# Varying a nanobody against a Campylobacterales transcriptional regulator

The target, a transcriptional regulator from Campylobacterales, or possibly one domain of it: MGNNLSKRDIAGILNIDTKTLYNWKKNKPELYRIVMLGFKFNELLKQAQNNLDELQQIAKENQNFRLK

The starting nanobody, numbered sequentially along its chain: QVQLVESGGGLVQPGGSLRLSCAASGSSISNYDMGWYRQAPGKQRELVAHISSYGRTNYADSVKGRFTISRDNAKNTVYLQMNSLKPEDTAVYYCNEVYEFIFLGGSRGYPSLGSWGQGTQVTVSS

A model of the two together, with the target as the first chain:
């Protein structure tokens, strides 16, 4: 996935009801935008961490070789 | 759509060990970060162990060195090996997905894989 998080998922993660999130979208658009950008940033960080883990596994698999 | 069933709990003396299992059905959990949570009476549910889809693990300080989370994607199952159990570990244990805010250093369980299961009771007492 990083599967796209639904608005219900986001509200659950934030421990608010979905009406609160939709109210922010309508009446507090800068707050809403910042929150949505925060989730996007976090999803990118999760992907970067997974990529790093994959690279480290590749390096571990090659520990038995001596490179010059 | 994913059903999560916890098992392996029981009554154990301090210093004892238990192995918990979290069997998933309905769809594969291999692409999800998974975790074990616990809830003692009158307390909030807390994440105690986390395993990423790539196998990276993290633990709450209170269980570090004593608990080991693992996964078997072929069996669609997550495990928690609990050693050196203490009375403070007494709780109902649950598994679920972990959503982690990496830049904030916290995580919370989100039941996008289904609702919380019934959990499995772990009781550590003389």
């Amino acid at each position: 996935m990083g599967n796209n998080l639904s608005k219900r998922d986001i509200a659950g993660i934030l421990n608010i009801d979905t009406k609160t999130l939709y109210n922010w979208k309508k009446n507090k658009p800068e707050l809403y935008r910042i929150v949505m950008l925060g989730f996007k940033f976090n999803e990118l960080l999760k992907q970067a961490q997974n990529n790093l883990d994959e690279l480290q596994q590749i390096a571990k698999e090659n520990q038995n070789f001596r490179l010059k | 759509q994913v059903q999560l069933v916890e098992s392996g709990g029981g009554l154990v003396q301090p210093g004892g060990s238990l192995r918990l299992s979290c069997a998933a059905s309905g769809s594969s959990i291999s692409n999800y970060d998974m975790g074990w949570y616990r809830q003692a009476p009158g307390k909030q549910r807390e994440l105690v162990a986390h395993i990423s889809s790539y196998g990276r693990t993290n633990y709450a300080d209170s269980v570090k060195g004593r608990f080991t989370i693992s996964r078997d994607n072929a069996k669609n199952t997550v495990y928690l090996q609990m050693n050196s159990l203490k009375p403070e570990d007494t709780a109902v244990y649950y598994c679920n997905e972990v959503y982690e805010f990496i830049f904030l250093g916290g995580s919370r369980g989100y039941p996008s894989l289904g609702s919380w299961g019934q959990g499995t009771q772990v009781t550590v007492s003389s």

All structures and binding effects here are computed rather than measured, and they may be mistaken.

## Tyrosine 32 to arginine, leucine 113 to tyrosine

In summary, this pair is predicted to be neutral. In CDR1, Tyr32 hydrogen-bonds to the target's Asn3, whereas arginine only grazes its Met1. In CDR3, Tyr113 reaches target Asp9, where leucine had no steady contact. Loss and gain may cancel, and the starting design stays.

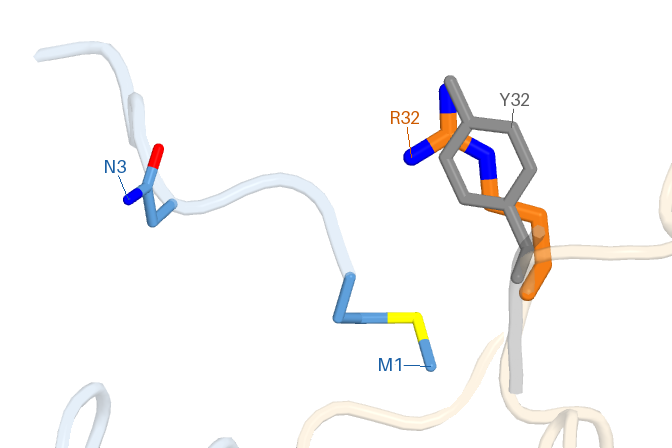
Tyrosine 32 to arginine near target Met1 and Asn3, with old side chains gray, new ones orange and target residues blue. Each close-up shows one of several predicted models, with close polar atoms joined by dashes; the description keeps to bonds found in a majority of the models.

## Tyrosine 32 to arginine, arginine 108 to tyrosine, leucine 113 to tyrosine

For this variant, predicted affinity improves. It differs from the previous one only by Tyr108, which points to that change. None of the new side chains touches the target steadily, and Arg108's hold on target Ile13 is gone. However, the binder's Tyr110 gains a backbone-to-backbone hydrogen bond with Ile13, so CDR3 may sit better. All three changes carry forward.

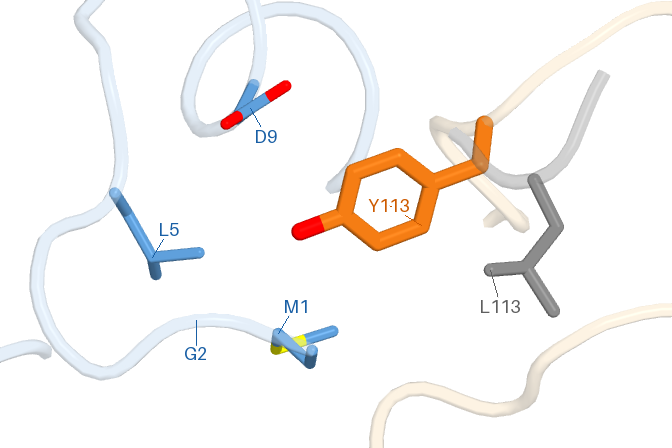
Leucine 113 to tyrosine near target Leu5 and Asp9, with the old binder overlaid on the new pose.

## Aspartate 33 to serine, tyrosine 99 to tryptophan

What these changes produce is much weaker predicted binding, with no reliable pose. Serine cannot keep Asp33's salt bridge to target Lys46. Tyr99 lies against the target's Leu5, Ile13 and Phe39 and hydrogen-bonds to its Asn42, a site tryptophan may overfill. Either change could be responsible, and both are dropped.

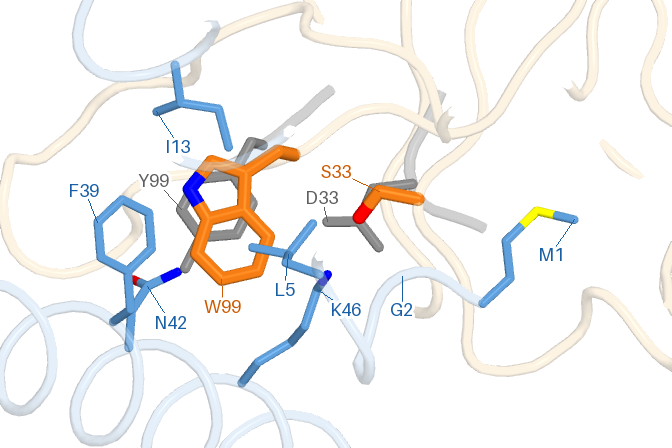
Tyrosine 99 to tryptophan and aspartate 33 to serine, with target Ile13, Phe39, Asn42 and Lys46.

## Serine 52 to asparagine

Swapping in asparagine is expected to make a stronger binder. This CDR2 position only brushes the target, at Lys46 and Asp53 before and Lys46 afterward. The benefit seems indirect: the binder's Tyr54, Tyr99 and Ile102 gain packing on target Lys46, Asn42 and Gln49, respectively. This becomes the best design so far.

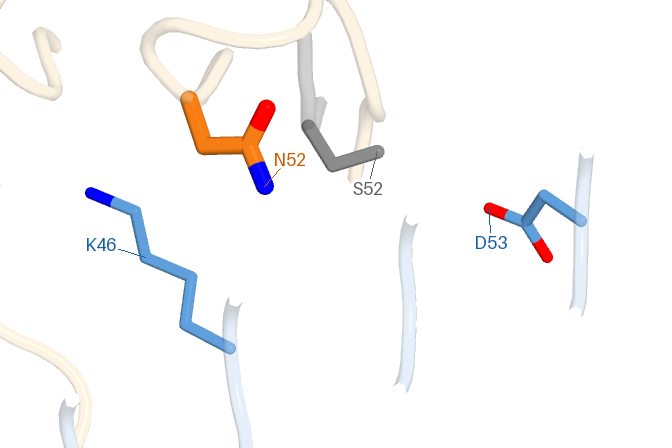
Serine 52 to asparagine beside target Lys46 and Asp53.

## Glutamate 100 to glutamine, phenylalanine 103 to arginine, serine 107 to glycine

With these installed, the modelled binder proves far inferior. Phe103 covers the target's Gly38, Phe41, Asn42 and Leu45, a largely nonpolar patch that charged arginine abandons. That is the likeliest cost, since Gln100 keeps the backbone bond to target Asn42 and position 107 has no steady contact either way. Nothing is kept.

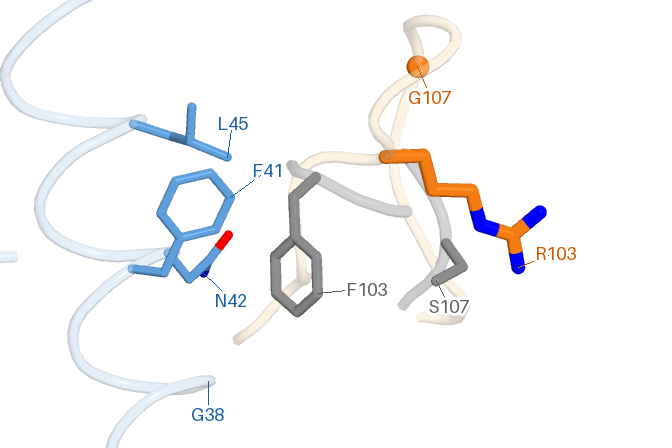
Phenylalanine 103 to arginine and serine 107 to glycine, with target Phe41 and Leu45.

## Tyrosine 99 to phenylalanine, glycine 109 to glutamate, serine 112 to phenylalanine

Incorporating these sharply reduces predicted affinity. Phe99 still packs on the target's Leu5, Ile13 and Phe39, but without a hydroxyl it loses the hydrogen bonds to Asn42 and Glu43. Positions 109 and 112 lose their light touch near target Ile13, and the binder's Tyr110 loses its backbone bond there. The hydroxyl is a suspect, though not isolated, and the variant is dropped.

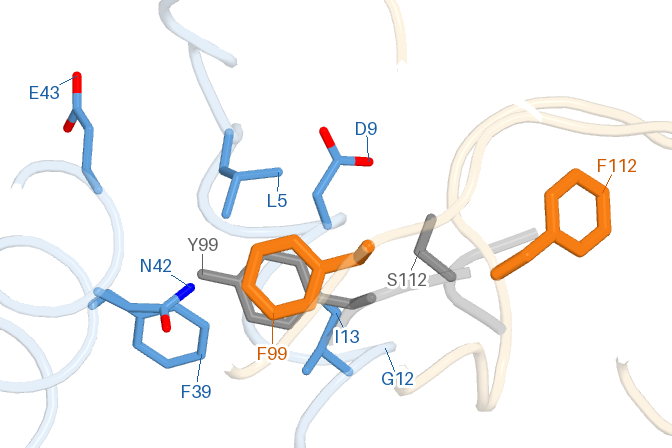
Tyrosine 99 to phenylalanine and serine 112 to phenylalanine, with target Ile13, Asn42 and Glu43.

## Glutamate 100 to glutamine, glycine 109 to valine

The predicted result is a setback. Gln100 retains the backbone bond to target Asn42, and Val109 packs on target Ile13, which glycine only skimmed. But the binder's Tyr110 loses its backbone bond to that isoleucine and its packing on target Asn15, perhaps a poor exchange. The pair is not kept.

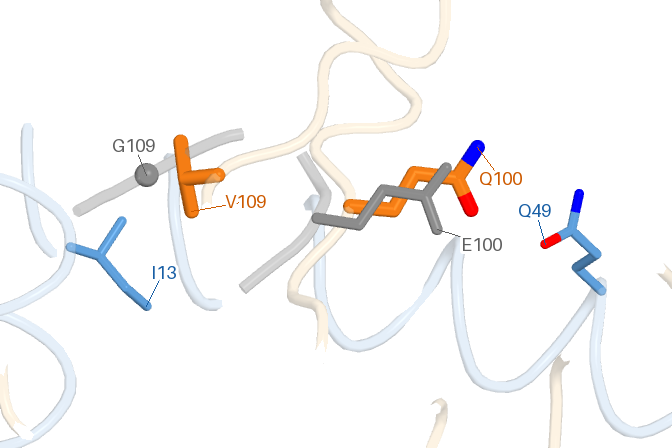
Glutamate 100 to glutamine and glycine 109 to valine, with target Ile13 and Gln49.

## Serine 53 to threonine, arginine 56 to lysine, tyrosine 110 to phenylalanine

For this variant, computed affinity declines steeply. Each change looks conservative, yet Thr53 loses serine's hydrogen bond to target Lys46, and Lys56 fails to reproduce arginine's salt bridge to target Asp53. Phe110 also comes away from the target's Ile13 and Asn15. The blame cannot be apportioned, and all are dropped.

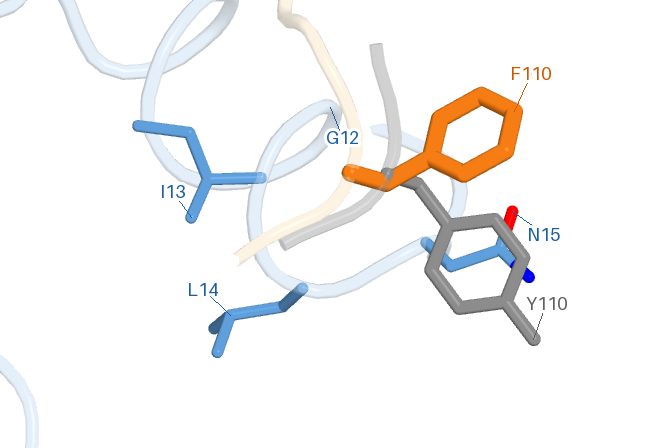
Tyrosine 110 to phenylalanine beside target Ile13 and Asn15.

## Glycine 109 to valine, proline 111 to arginine

What this pair produces is tighter predicted binding. Their own contacts do not explain it: Val109 leaves target Ile13, and Arg111 only brushes it, much as proline brushed target Gly12. The gains lie at the target's N-terminus, where the binder's Asp33 now hydrogen-bonds to Asn3 and its Tyr54 packs on Met1. Removing glycine and proline may reshape CDR3 and reseat the binder. This is now the best design so far.

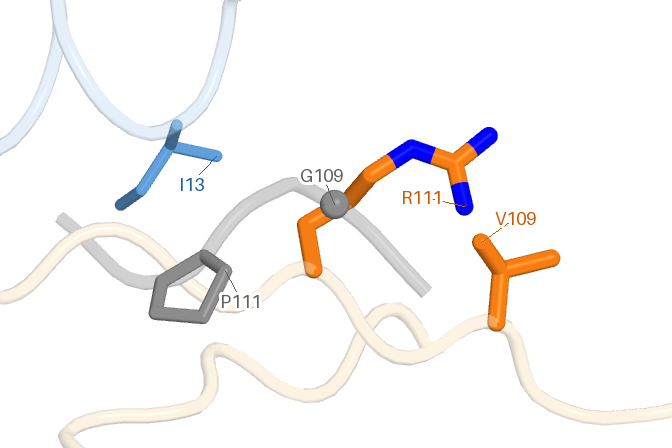
Proline 111 to arginine and glycine 109 to valine near target Ile13, with the old binder overlaid on the new pose.

## Tyrosine 99 to isoleucine, serine 112 to glutamate

Swapping these in leaves a much weaker binder in the prediction. Of Tyr99's broad footprint, isoleucine retains only target Ile13, and the hydrogen bonds to target Asn42 and Glu43 vanish. Position 112 has no steady contact before or after, so the lost ring and hydroxyl probably matter most. Neither change stays.

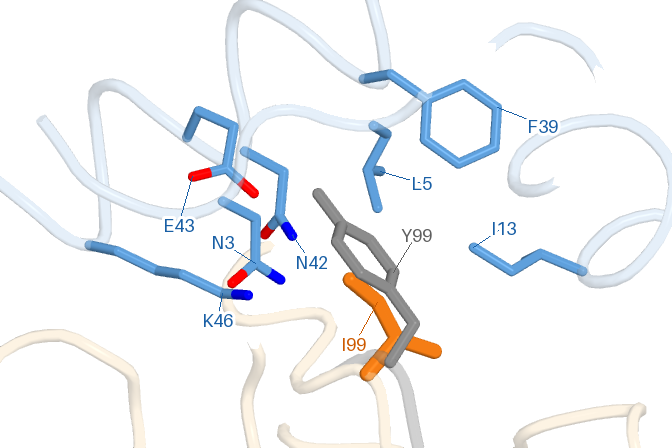
Tyrosine 99 to isoleucine among target Leu5, Ile13, Phe39, Asn42 and Glu43.

## Arginine 32 to tyrosine, serine 53 to aspartate

With these installed, the binder is predicted to be inferior. Arg32 by now forms a salt bridge with target Asp9, which tyrosine trades for packing on Asn3. Ser53 holds the target's Met1 backbone and Gly2, whereas aspartate turns to its Asn50. The binder's Asp33 also releases target Asn3, suggesting a looser grip on the N-terminus. Both changes are dropped.

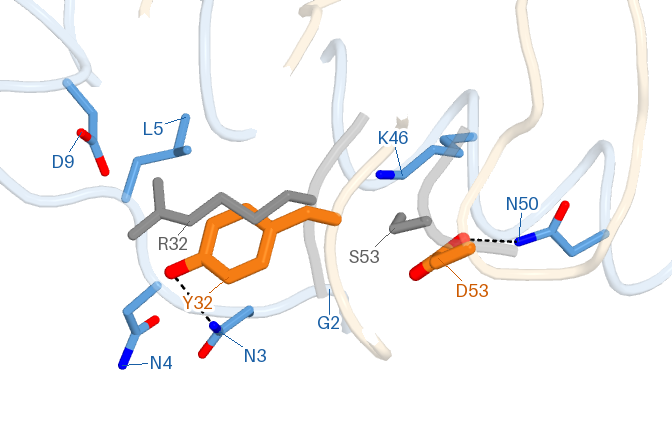
Serine 53 to aspartate and arginine 32 to tyrosine, with target Asn3, Asp9 and Asn50.

## Arginine 32 to tyrosine, isoleucine 102 to proline, valine 109 to leucine

Incorporating these greatly lowers expected affinity. Tyr32 exchanges the salt bridge to target Asp9 for a hydrogen bond to the target's Asn4 backbone. Pro102, which has no amide hydrogen, loses isoleucine's backbone bond to target Asn42, along with packing on Lys46. Position 109 stays clear of the target, so the other two are likelier causes. None carries forward.

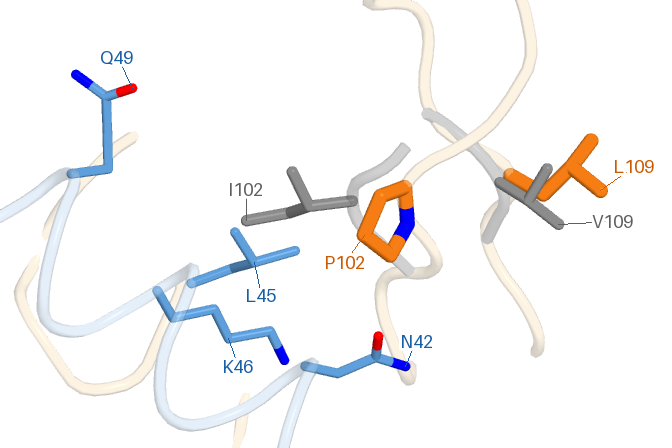
Isoleucine 102 to proline and valine 109 to leucine, with target Asn42, Leu45 and Lys46.

## Tyrosine 99 to histidine, leucine 104 to aspartate, arginine 111 to lysine

Overall, these amount to a large predicted setback, with no dependable pose. Leu104 and Arg111 had little or no target contact, so suspicion falls on His99, probably too short and polar to span from target Ile13 to Glu43. The variant is discarded.

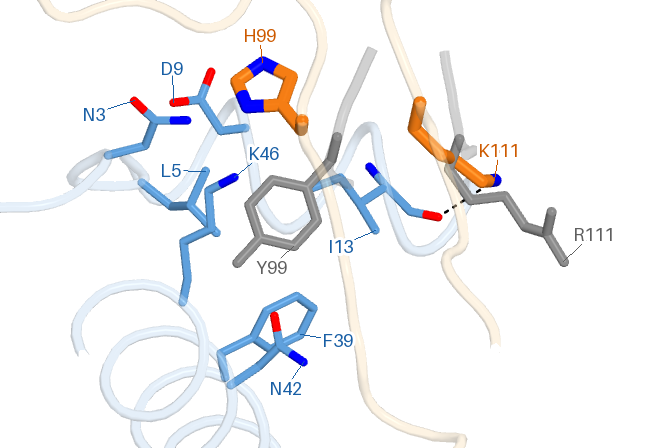
Tyrosine 99 to histidine and arginine 111 to lysine, with target Ile13, Phe39 and Asn42.

## Aspartate 33 to alanine

For the alanine variant, predicted affinity falls sharply. Asp33 links two parts of the target, hydrogen-bonding to Asn3 and pairing with Lys46. Alanine holds neither, and the binder's Tyr54 and Tyr99 lose some packing too. This lone change argues that the carboxylate organizes its surroundings, and Asp33 stays.

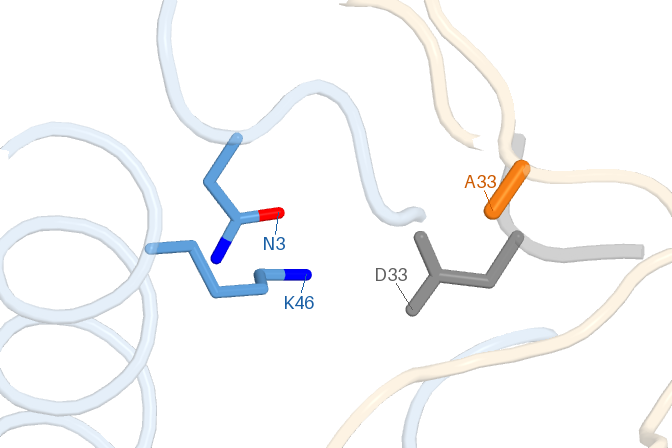
Aspartate 33 to alanine near target Asn3 and Lys46.

## Isoleucine 102 to proline

What proline alone produces is weaker modelled binding. It touches target Asn42 but loses the backbone bond to it, as well as isoleucine's packing on target Leu45 and Lys46. The position seems to want both a free amide and a hydrophobic side chain. Ile102 remains.

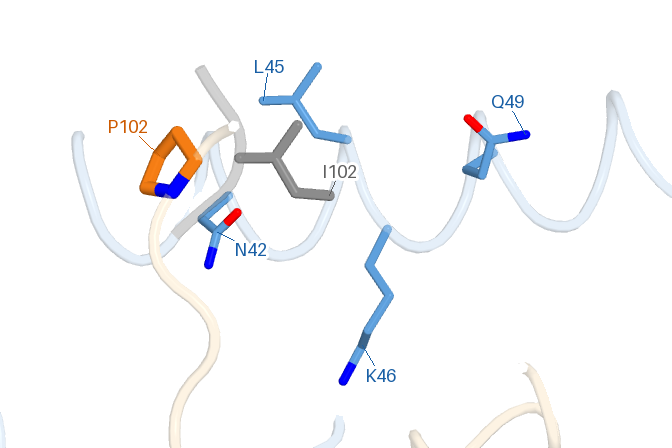
Isoleucine 102 to proline beside target Asn42, Leu45 and Lys46.

## Glutamate 100 to glutamine

Swapping in glutamine should leave an about equally good binder, by prediction. The backbone bond to target Asn42 survives. Glu100's contacts with target Lys46 go, but the binder's Asn52 and Ser53 take up that lysine. The charge appears dispensable here, though without a gain the change is not kept.

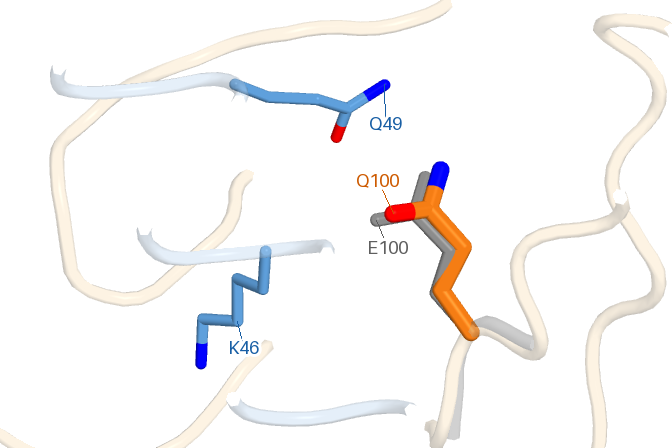
Glutamate 100 to glutamine near target Lys46 and Gln49.

## Tyrosine 54 to arginine, arginine 56 to tryptophan, tyrosine 113 to arginine

With these installed, the computed binder is far inferior, and its pose shifts. Arg54 takes over the salt bridge to target Asp53 from position 56, where tryptophan only grazes target Gln49. Arg113 pairs with target Asp9, while the binder's Arg32 loses it. The new bridges thus replace old ones, seemingly at the cost of Tyr54's packing on the target's N-terminus and Tyr113's on its Gly12 and Ile13. All are dropped.

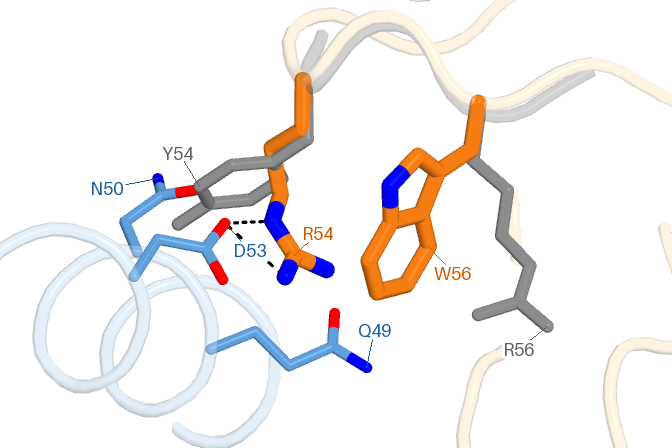
Tyrosine 54 to arginine and arginine 56 to tryptophan near target Gln49, Asn50 and Asp53, with the old binder overlaid on the new pose.

## Serine 53 to alanine, arginine 56 to lysine, tyrosine 113 to glutamine

Incorporating these cuts predicted affinity severely, leaving no trustworthy pose. Alanine lacks the hydroxyl to bond to the target's Met1 backbone, lysine again replaces the arginine paired with target Asp53, and glutamine removes the ring lying on target Asp9, Gly12 and Ile13. Any could contribute, and none is kept.

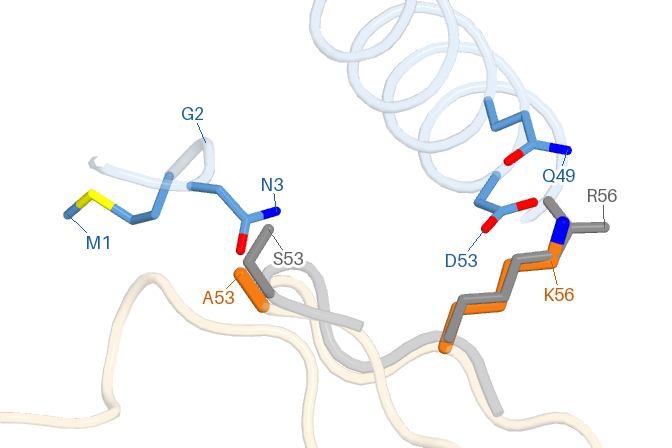
Arginine 56 to lysine and serine 53 to alanine near target Met1 and Asp53, with the variant overlaid on the earlier pose.

## The final design and what the target wants

The best design overall carries Arg32, Asn52, Tyr108, Val109, Arg111 and Tyr113, and is predicted to bind far better than the start, with a confidently modelled interface.

Its sequence: QVQLVESGGGLVQPGGSLRLSCAASGSSISNRDMGWYRQAPGKQRELVAHINSYGRTNYADSVKGRFTISRDNAKNTVYLQMNSLKPEDTAVYYCNEVYEFIFLGGSYVYRSYGSWGQGTQVTVSS

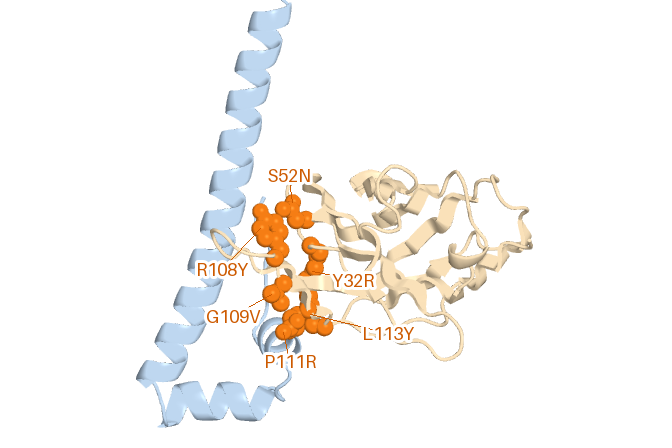
The final complex, with the target pale blue, the binder pale orange and changed side chains as orange spheres.

The predictions favor tyrosine at binder position 99, its ring on the target's Leu5, Ile13 and Phe39 and its hydroxyl toward Asn42 and Glu43. Every variant replacing it fares far worse, though each carries other changes. The most direct evidence supports Asp33, bridging target Asn3 and Lys46, and Ile102, which bonds to target Asn42 through its backbone and packs on Leu45.

Less directly, they favor arginines at binder positions 32 and 56, facing target Asp9 and Asp53, a small hydroxyl at 53, and aromatic rings at 54, 103 and 113. Position 100 tolerates glutamine, while gains at 52 and within 108 to 111 seem largely indirect. They argue against proline at 102, removing the carboxylate at 33, assuming lysine can stand in for arginine, and trading broad aromatic packing for salt bridges the binder already has.